Scientist: A tryptophan sits among the helical residues of this site, in a response regulator from Desulfosarcina, and our starting design is an 89-residue minibinder.

The target sequence is MKNKVTLKGKTILAVDDEPDILESIQDVLEGCHVDTAQDYGSAMELLDAKPYDLAVLDIMGVQGYDLLKTAKAKNIRTVMLTSHALSPDNFAKSMDGGADAYLPKNKLAELNVFLEDVLNDDRQKPGVLGMWFDRVKGYYEKKFGPGWLDEYKGSWH

The starting binder is MSKRELRREIFDYITLELLKLFDEAVAKGDDQTADAIISAFLEIMFQAVYSPEEMERKLMKNAEKISDPEIKEKAEKLIEELRELRKKL

This is the structural model for those sequences.
């Protein structure tokens, strides 16, 4: 019987340039220690200052790729917030950057349940996301040549 | 099994079956079909996480874009399987 990991007492960094999103995250995660940042610089100061169990990152407004790479380097599990489907190249880029999961912003009311599922995801096989990442990467490398992903570095329209 | 666990298993199953169809499209050199299947996966991943009802709608929408008739039939059968799995919820 596996022990369930809960969110209670977890330290979470939430980064989004929309204050209403951060407020919703704080409201849903009442049992956690949530720090918030609205930009890249503030997020980096927090990441340098203290450890986190999880990061919840908005990709589009806060240089999400660079934050994602920093969180990965610190072994922080990272969930990306999305407003709409990412393009295949942005999906591959975020997976290459180390994203562990994705949550649509219209599901924020379920964030606490979703994050508990992510933390208990020791059952996730290597991993539907990883298999899709390999396929998408290989498919677009065949179409556009090696290094196509590097050409899209920093291009998050 | 909890309903959350069942929703997770449905998500894993459907997206893995889509991967098999993607591999078939690539093997046939059918970029239109491959692109439709990638779109289905990404829309499911980013807009239908653990919602089998929304997952079904994204599958149906993108299956209309599949050009290969054999793969389209398999996608339609996958939609039927999803409907059956939803009855357990």
């Amino acid at each position: 019987m596996k022990n369930k990991v809960t969110l209670k007492g977890k330290t979470i960094l939430a980064v989004d340039d929309e204050p209403d999103i951060l407020e919703s995250i704080q409201d849903v995660l009442e049992g956690c220690h949530v720090d918030t940042a609205q930009d890249y610089g503030s997020a980096m100061e927090l990441l340098d200052a203290k450890p986190y169990d999880l990061a919840v990152l908005d990709i589009m407004g806060v240089q999400g790729y660079d934050l994602l790479k920093t969180a990965k380097a610190k072994n922080i599990r990272t969930v990306m917030l999305t407003s709409h489907a990412l393009s295949p190249d942005n999906f591959a880029k975020s997976m290459d950057g180390g994203a562990d999961a994705y949550l649509p912003k219209n599901k924020l009311a379920e964030l606490n349940v979703f994050l508990e599922d992510v933390l208990n995801d020791d059952r996730q096989k290597p991993g539907v996301l990883g298999m899709w990442f390999d396929r998408v990467k290989g498919y677009y490398e065949k179409k556009f040549g090696p290094g196509w992903l590097d050409e899209y570095k920093g291009s998050w329209h | 099994m909890s309903k959350r666990e069942l929703r997770r298993e449905i998500f894993d199953y459907i997206t893995l079956e889509l991967l098999k169809l993607f591999d078939e499209a690539v093997a046939k050199g059918d970029d239109q079909t491959a692109d439709a299947i990638i779109s289905a996966f990404l829309e499911i991943m980013f807009q239908a996480v653990y919602s089998p009802e929304e997952m079904e709608r994204k599958l149906m929408k993108n299956a209309e874009k599949i050009s290969d008739p054999e793969i389209k039939e398999k996608a339609e059968k996958l939609i039927e399987e999803l409907r059956e799995l939803r009855k357990k919820l």

Colleague: That is the target's W132, and the site also includes its aromatic F91, Y102, F114 and Y139. All structures and binding effects here are computed, not measured. Each trial mutates the template, meaning the best binder so far, and is compared with it.

Scientist: What does L16->I do, in the binder's first helix?

Colleague: Predicted binding is essentially unchanged, so the template stays. Leucine rests against the target's V128 and M131, and isoleucine does the same. Moving the branch of this hydrophobic side chain seems to matter little.

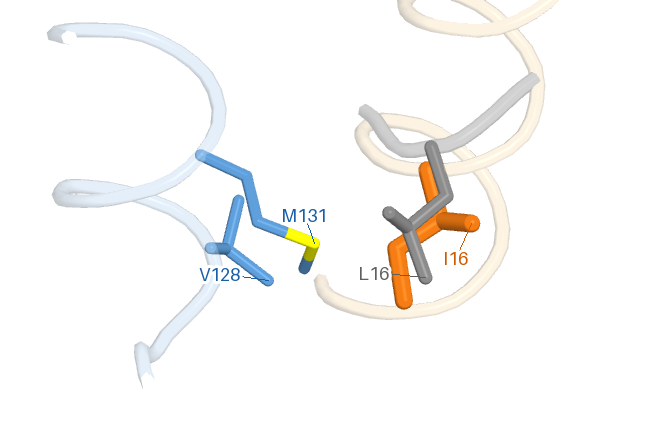
L16->I, with the old side chain in gray, the new one in orange, and target V128 and M131 in blue. Here and below, any dashes link polar atoms that lie close in one sampled model; a bond that most other predictions lack is treated as absent in the text.

Scientist: And its neighbor, with T15->M?

Colleague: It comes out about level in the prediction and is not kept. Methionine preserves the backbone hydrogen bond to target W132 and adds packing against that residue and target V128. Elsewhere, binder L18 reaches W132, but binder F41 and L42 lose target F91 and P88, respectively. The gains and losses may cancel.

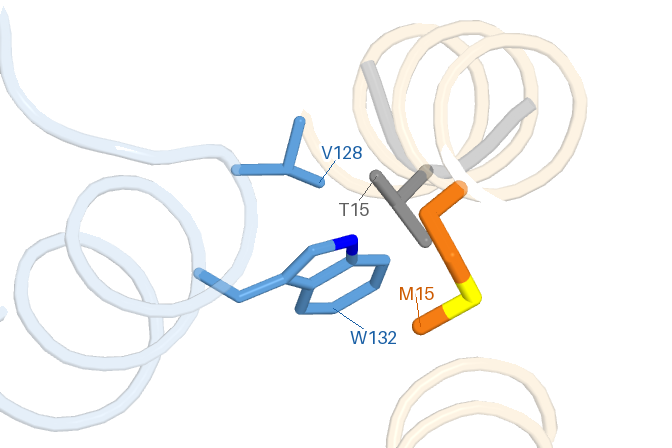
T15->M beside target V128 and W132.

Scientist: What happens with L16->A?

Colleague: The prediction hardly moves, and leucine stays. Alanine still touches target V128 but no longer reaches M131, while binder F41 picks up target L129. Together with the isoleucine result, this suggests that position 16 does not need much bulk.

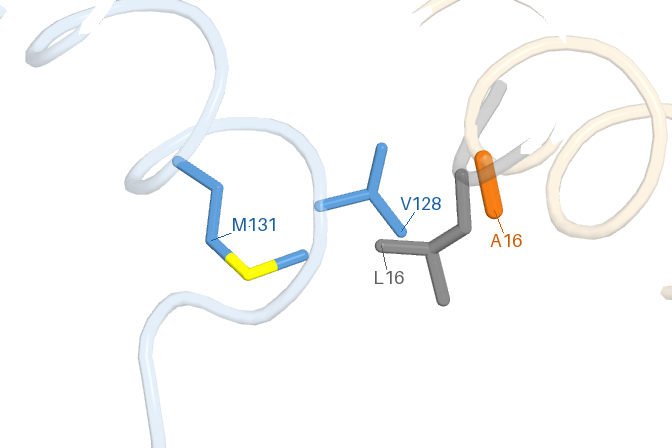
L16->A with target V128 and M131.

Scientist: How about T15->S/L19->A, both in the first helix?

Colleague: Predicted binding is about the same, so the pair is not adopted. Serine keeps the backbone hydrogen bond to target W132. Alanine still lies against the target's W132 and R135 but gives up M131, and binder V49 loses target F114. This trial cannot separate the effects of the two mutations.

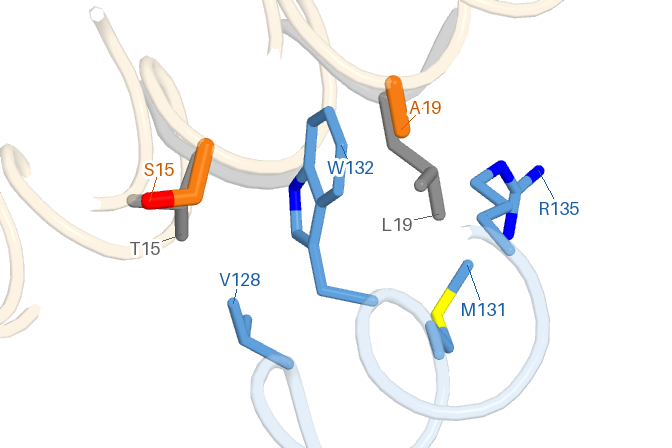
T15->S/L19->A with target V128, M131, W132 and R135.

Scientist: What about L19->Y/E54->W?

Colleague: That pair comes out behind in the prediction and is dropped. Tyrosine meets the same target residues as leucine: M131, W132 and R135. In the binder's third helix, tryptophan removes the salt bridge from E54 to target K107 and finds no lasting partner. Binder F46 also loses target L86 and Y102. The missing charge pair could contribute, but either mutation may be responsible.

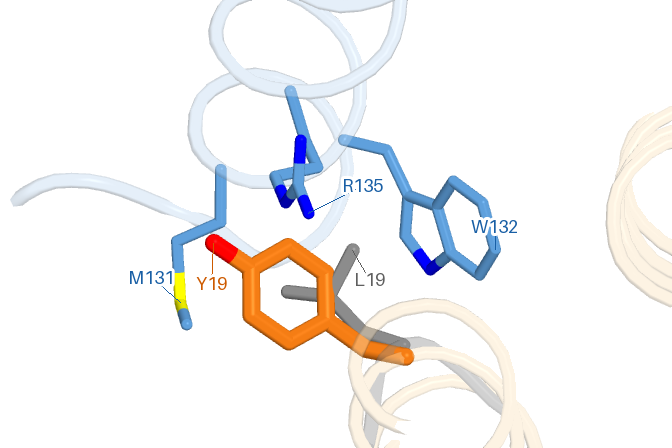
L19->Y with target M131, W132 and R135.

Scientist: In the second helix, how does L42->M fare?

Colleague: It makes no clear difference to predicted binding, and the template keeps leucine. Both side chains lie against target P88 and F91, although binder V49 loses target F114 in the mutant. Methionine is nonpolar and similar in size, which probably lets it cover the same surface.

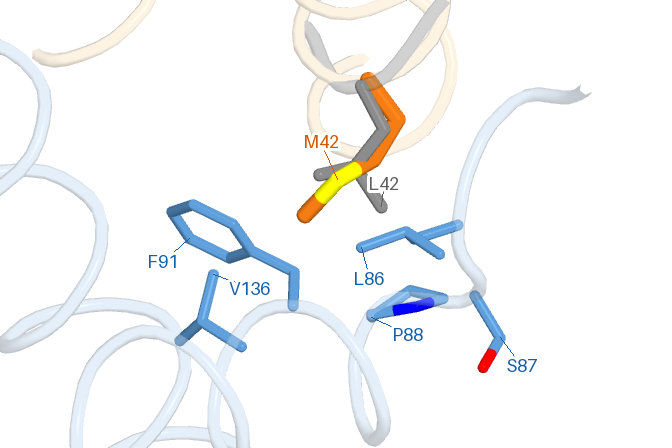
L42->M among target L86, S87, P88, F91 and V136.

Scientist: And D31->H, in the same helix?

Colleague: Predicted binding is effectively unchanged, so aspartate remains. Histidine takes over its hydrogen bond to target Y139. A tyrosine hydroxyl can pair with either side chain, so the negative charge appears dispensable.

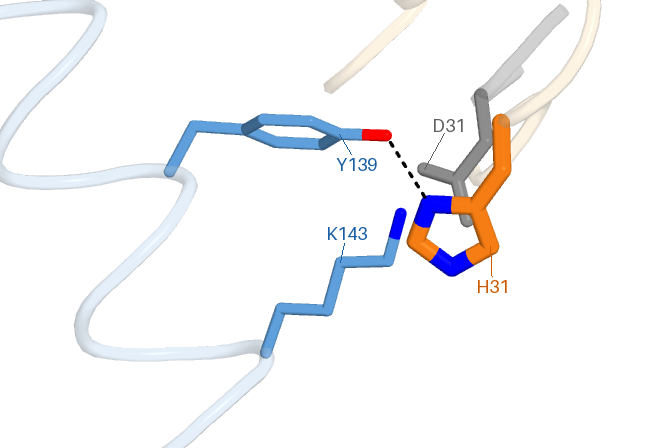
D31->H near target Y139 and K143.

Scientist: What does F46->I do, near the far end of that helix?

Colleague: It is predicted to boost binding, and this becomes the template. Phenylalanine touched the target's T82, A85, L86, F91 and Y102, whereas isoleucine keeps T82, L86 and Y102. A more compact hydrophobic group may sit more comfortably here, though the contacts alone do not explain the gain.

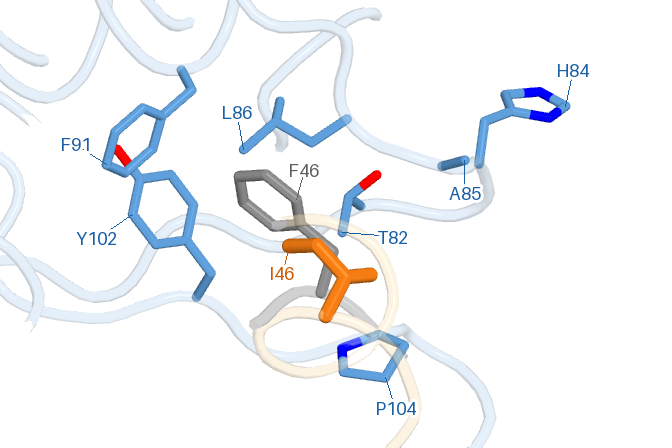
F46->I with target T82, H84, A85, L86, F91, Y102 and P104.

Scientist: With I46 in place, what about F41->W in the second helix?

Colleague: Predicted binding is reduced, and phenylalanine stays. Either ring contacts the target's F91, L129 and W132, so the larger one gains no new partner. Binder L18 gains target W132, while binder D12 loses target V128. The extra bulk may be nudging the first helix out of position.

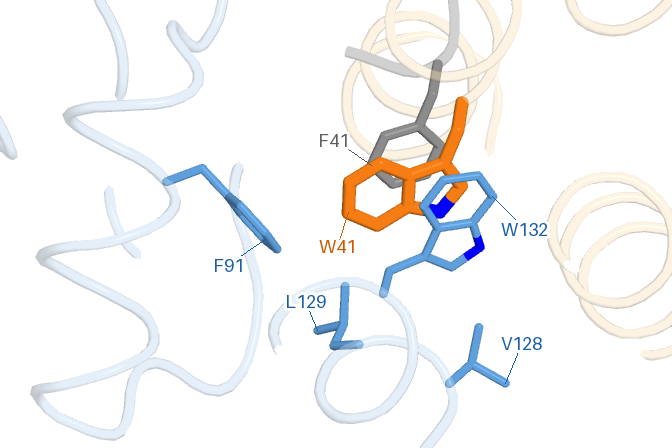
F41->W among target F91, V128, L129 and W132.

Scientist: And F41->E?

Colleague: This also falls behind in the prediction and is discarded. Glutamate keeps target W132 but loses F91 and L129, and binder M45 and I46 both lose target Y102. A new salt bridge between binder D12 and target R123 does not make up the difference. I infer that this hydrophobic patch suits phenylalanine in both size and chemistry.

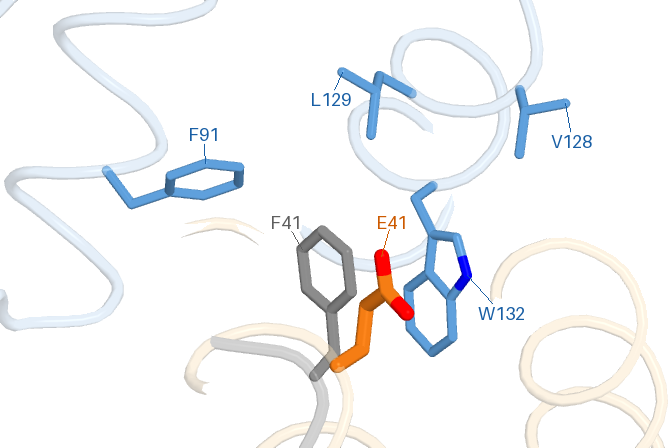
F41->E among target F91, V128, L129 and W132.

Scientist: Back in the first helix, what comes of R8->K/T15->S?

Colleague: Predicted binding is improved, and both mutations enter the template. Binder R8 was forming a salt bridge with target D117, while lysine has no consistent contact. Serine retains threonine's backbone hydrogen bond to target W132. These contacts do not account for the gain, and neither mutation has been tried alone, so the credit belongs to the pair.

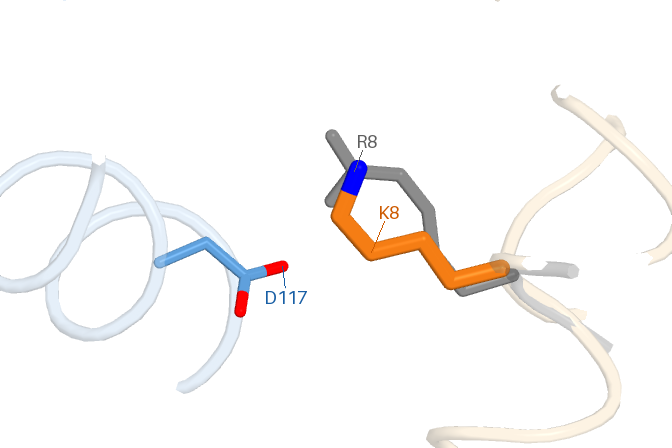
R8->K with target D117.

Scientist: How does L42->A compare with that template?

Colleague: It comes out far behind in the prediction, so leucine is retained. Where leucine pressed against target P88 and F91, alanine only grazes target L86 and F91. Since methionine was tolerated, the likely problem is that a methyl group is too short to fill this hydrophobic space.

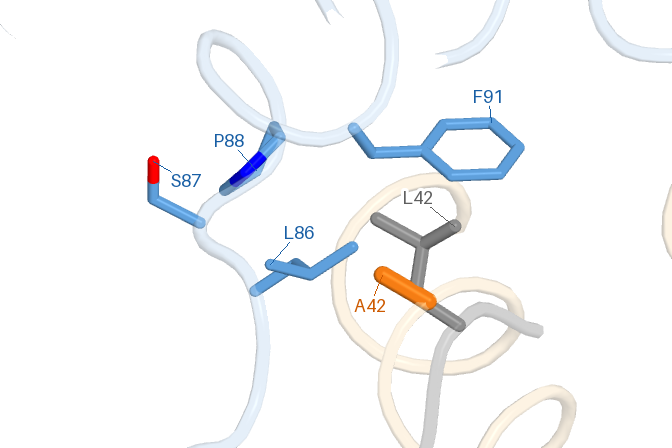
L42->A with target L86, S87, P88 and F91.

Scientist: What about M45->R, one helical turn along?

Colleague: It is predicted to diminish binding sharply and is not kept. Methionine lies against the target's F91 and Y102, while arginine leaves both for target L129. Binder I38 and F41 gain contacts with target Y140 and L129, respectively, without rescuing the design. A charged group is probably costly in this largely nonpolar part of the interface.

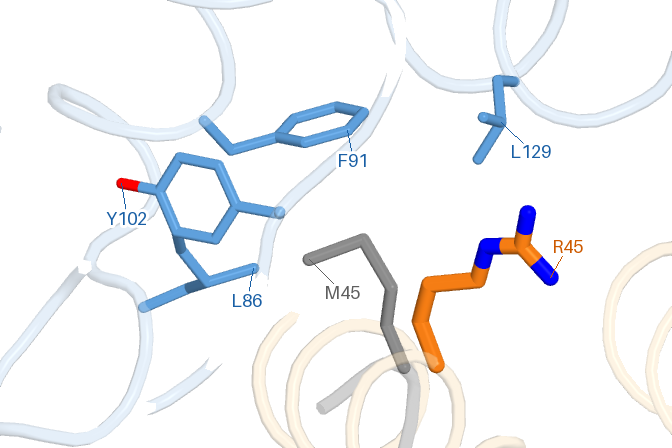
M45->R with target L86, F91, Y102 and L129.

Scientist: And V26->L, in the first helix?

Colleague: The prediction is about even, and valine stays. Both side chains touch target Y139, and binder D31 now packs against that ring too. Valine already reaches the tyrosine, so an extra carbon apparently adds little.

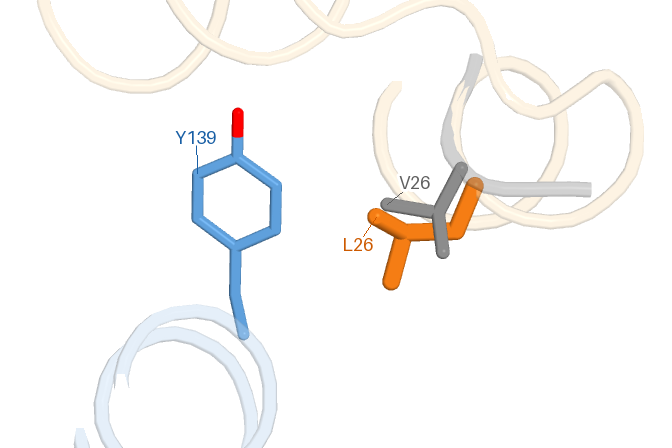
V26->L beside target Y139.

Scientist: What does L19->A do by itself?

Colleague: It comes out ahead in the prediction and is carried forward. Alanine keeps target W132 and R135 and releases M131. Meanwhile binder F41 gains target V128, and binder I46 loses target P104. The smaller side chain may let the helices settle differently. Alanine and S15 together made no clear difference in the starting design, so the benefit may depend on I46 or K8 now being in the binder.

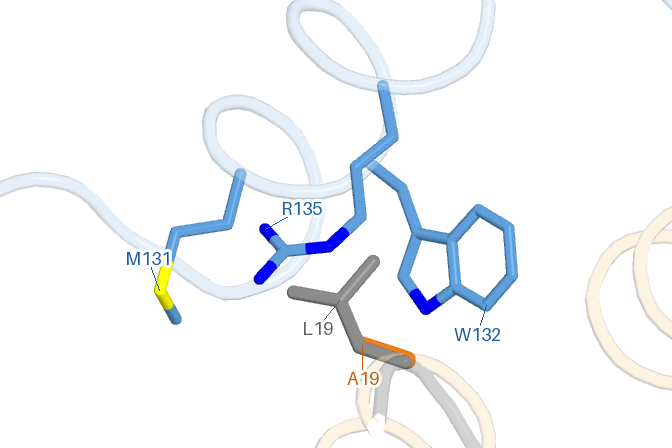
L19->A with target M131, W132 and R135.

Scientist: On that template, how does L42->S do?

Colleague: Predicted binding is greatly reduced, and leucine remains. Serine still touches target F91 but loses P88, and added contacts elsewhere, including binder I46 with target T82, do not compensate. Serine is small and polar, so this fits the inference from alanine and methionine that the position needs a sizeable hydrophobic side chain.

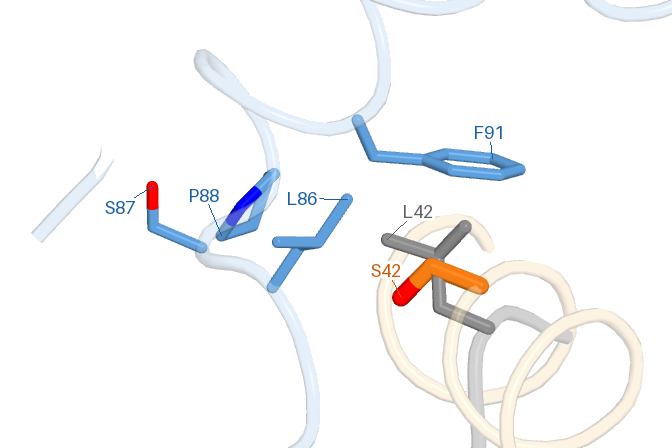
L42->S with target L86, S87, P88 and F91.

Scientist: What about V49->G, in the loop after the second helix?

Colleague: That is predicted to diminish binding, so the template keeps valine. Valine nestles against the target's P104, K107 and F114, while glycine merely brushes target E110. Losing that packing is the likely cost, and glycine may also loosen the loop.

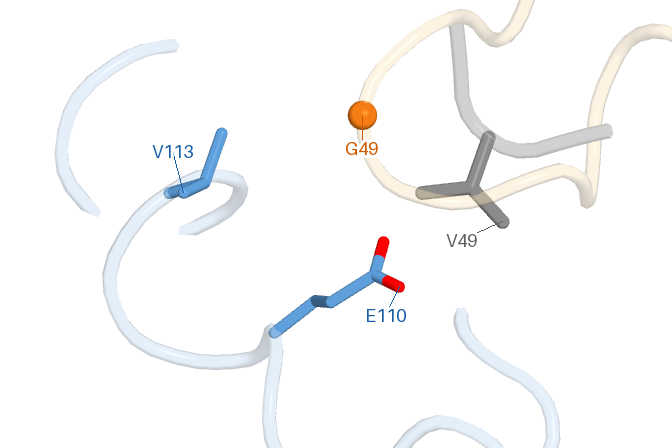
V49->G, with the old binder laid onto the new pose, near target E110 and V113.

Scientist: And E5->L, early in the first helix?

Colleague: It ends up behind in the prediction and is set aside. Binder E5 forms a salt bridge with target K4, whereas leucine makes no stable contact with the target. A nonpolar side chain cannot pair with the lysine's positive charge, which plausibly explains the loss.

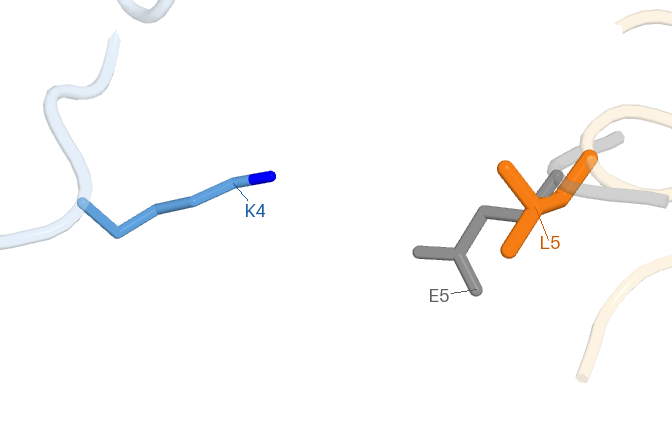
E5->L with target K4.

Scientist: Which design is best overall?

Colleague: The one carrying R8->K/T15->S/L19->A/F46->I. Its predicted binding is greatly improved over the start, and its interface is modelled with confidence.

Its sequence is MSKRELRKEIFDYISLELAKLFDEAVAKGDDQTADAIISAFLEIMIQAVYSPEEMERKLMKNAEKISDPEIKEKAEKLIEELRELRKKL

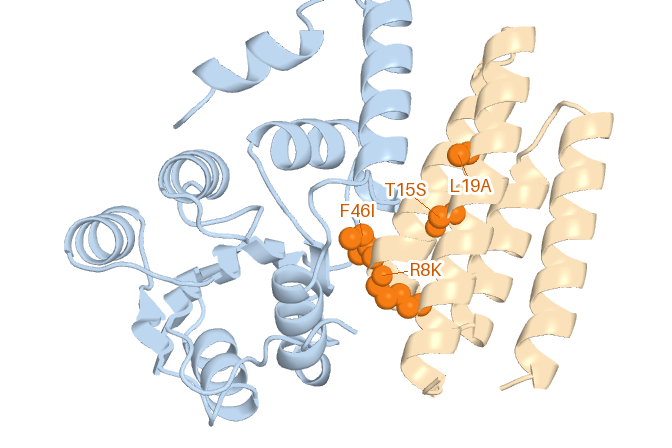
The whole final complex, with the target in pale blue, the binder in pale orange, and side chains that differ from the start as orange spheres.

Scientist: So what does this target want from a binder?

Colleague: The predictions favor a well-fitted hydrophobic face on the binder's second helix. That means phenylalanine at 41 against target F91 and W132, leucine or methionine at 42 against target P88 and F91, methionine at 45 against target F91 and Y102, and isoleucine at 46 against target L86 and Y102. Beyond that helix, they favor keeping binder V49 against target P104 and F114, and an acidic residue at binder position 5 opposite target K4.

Near target W132, the best design has small residues, S15 and A19, although serine's gain came jointly with K8 and alanine's seems to depend on context. Binder positions 16, 26 and 31 tolerate the alternatives tried. Binder F22 spans target W132, R135 and Y139, but its importance is untested.

Above all, the predictions argue against shrinking binder position 42 or putting arginine at 45. They also disfavor tryptophan or glutamate at 41, glycine at 49, leucine at 5, and the pair L19->Y/E54->W.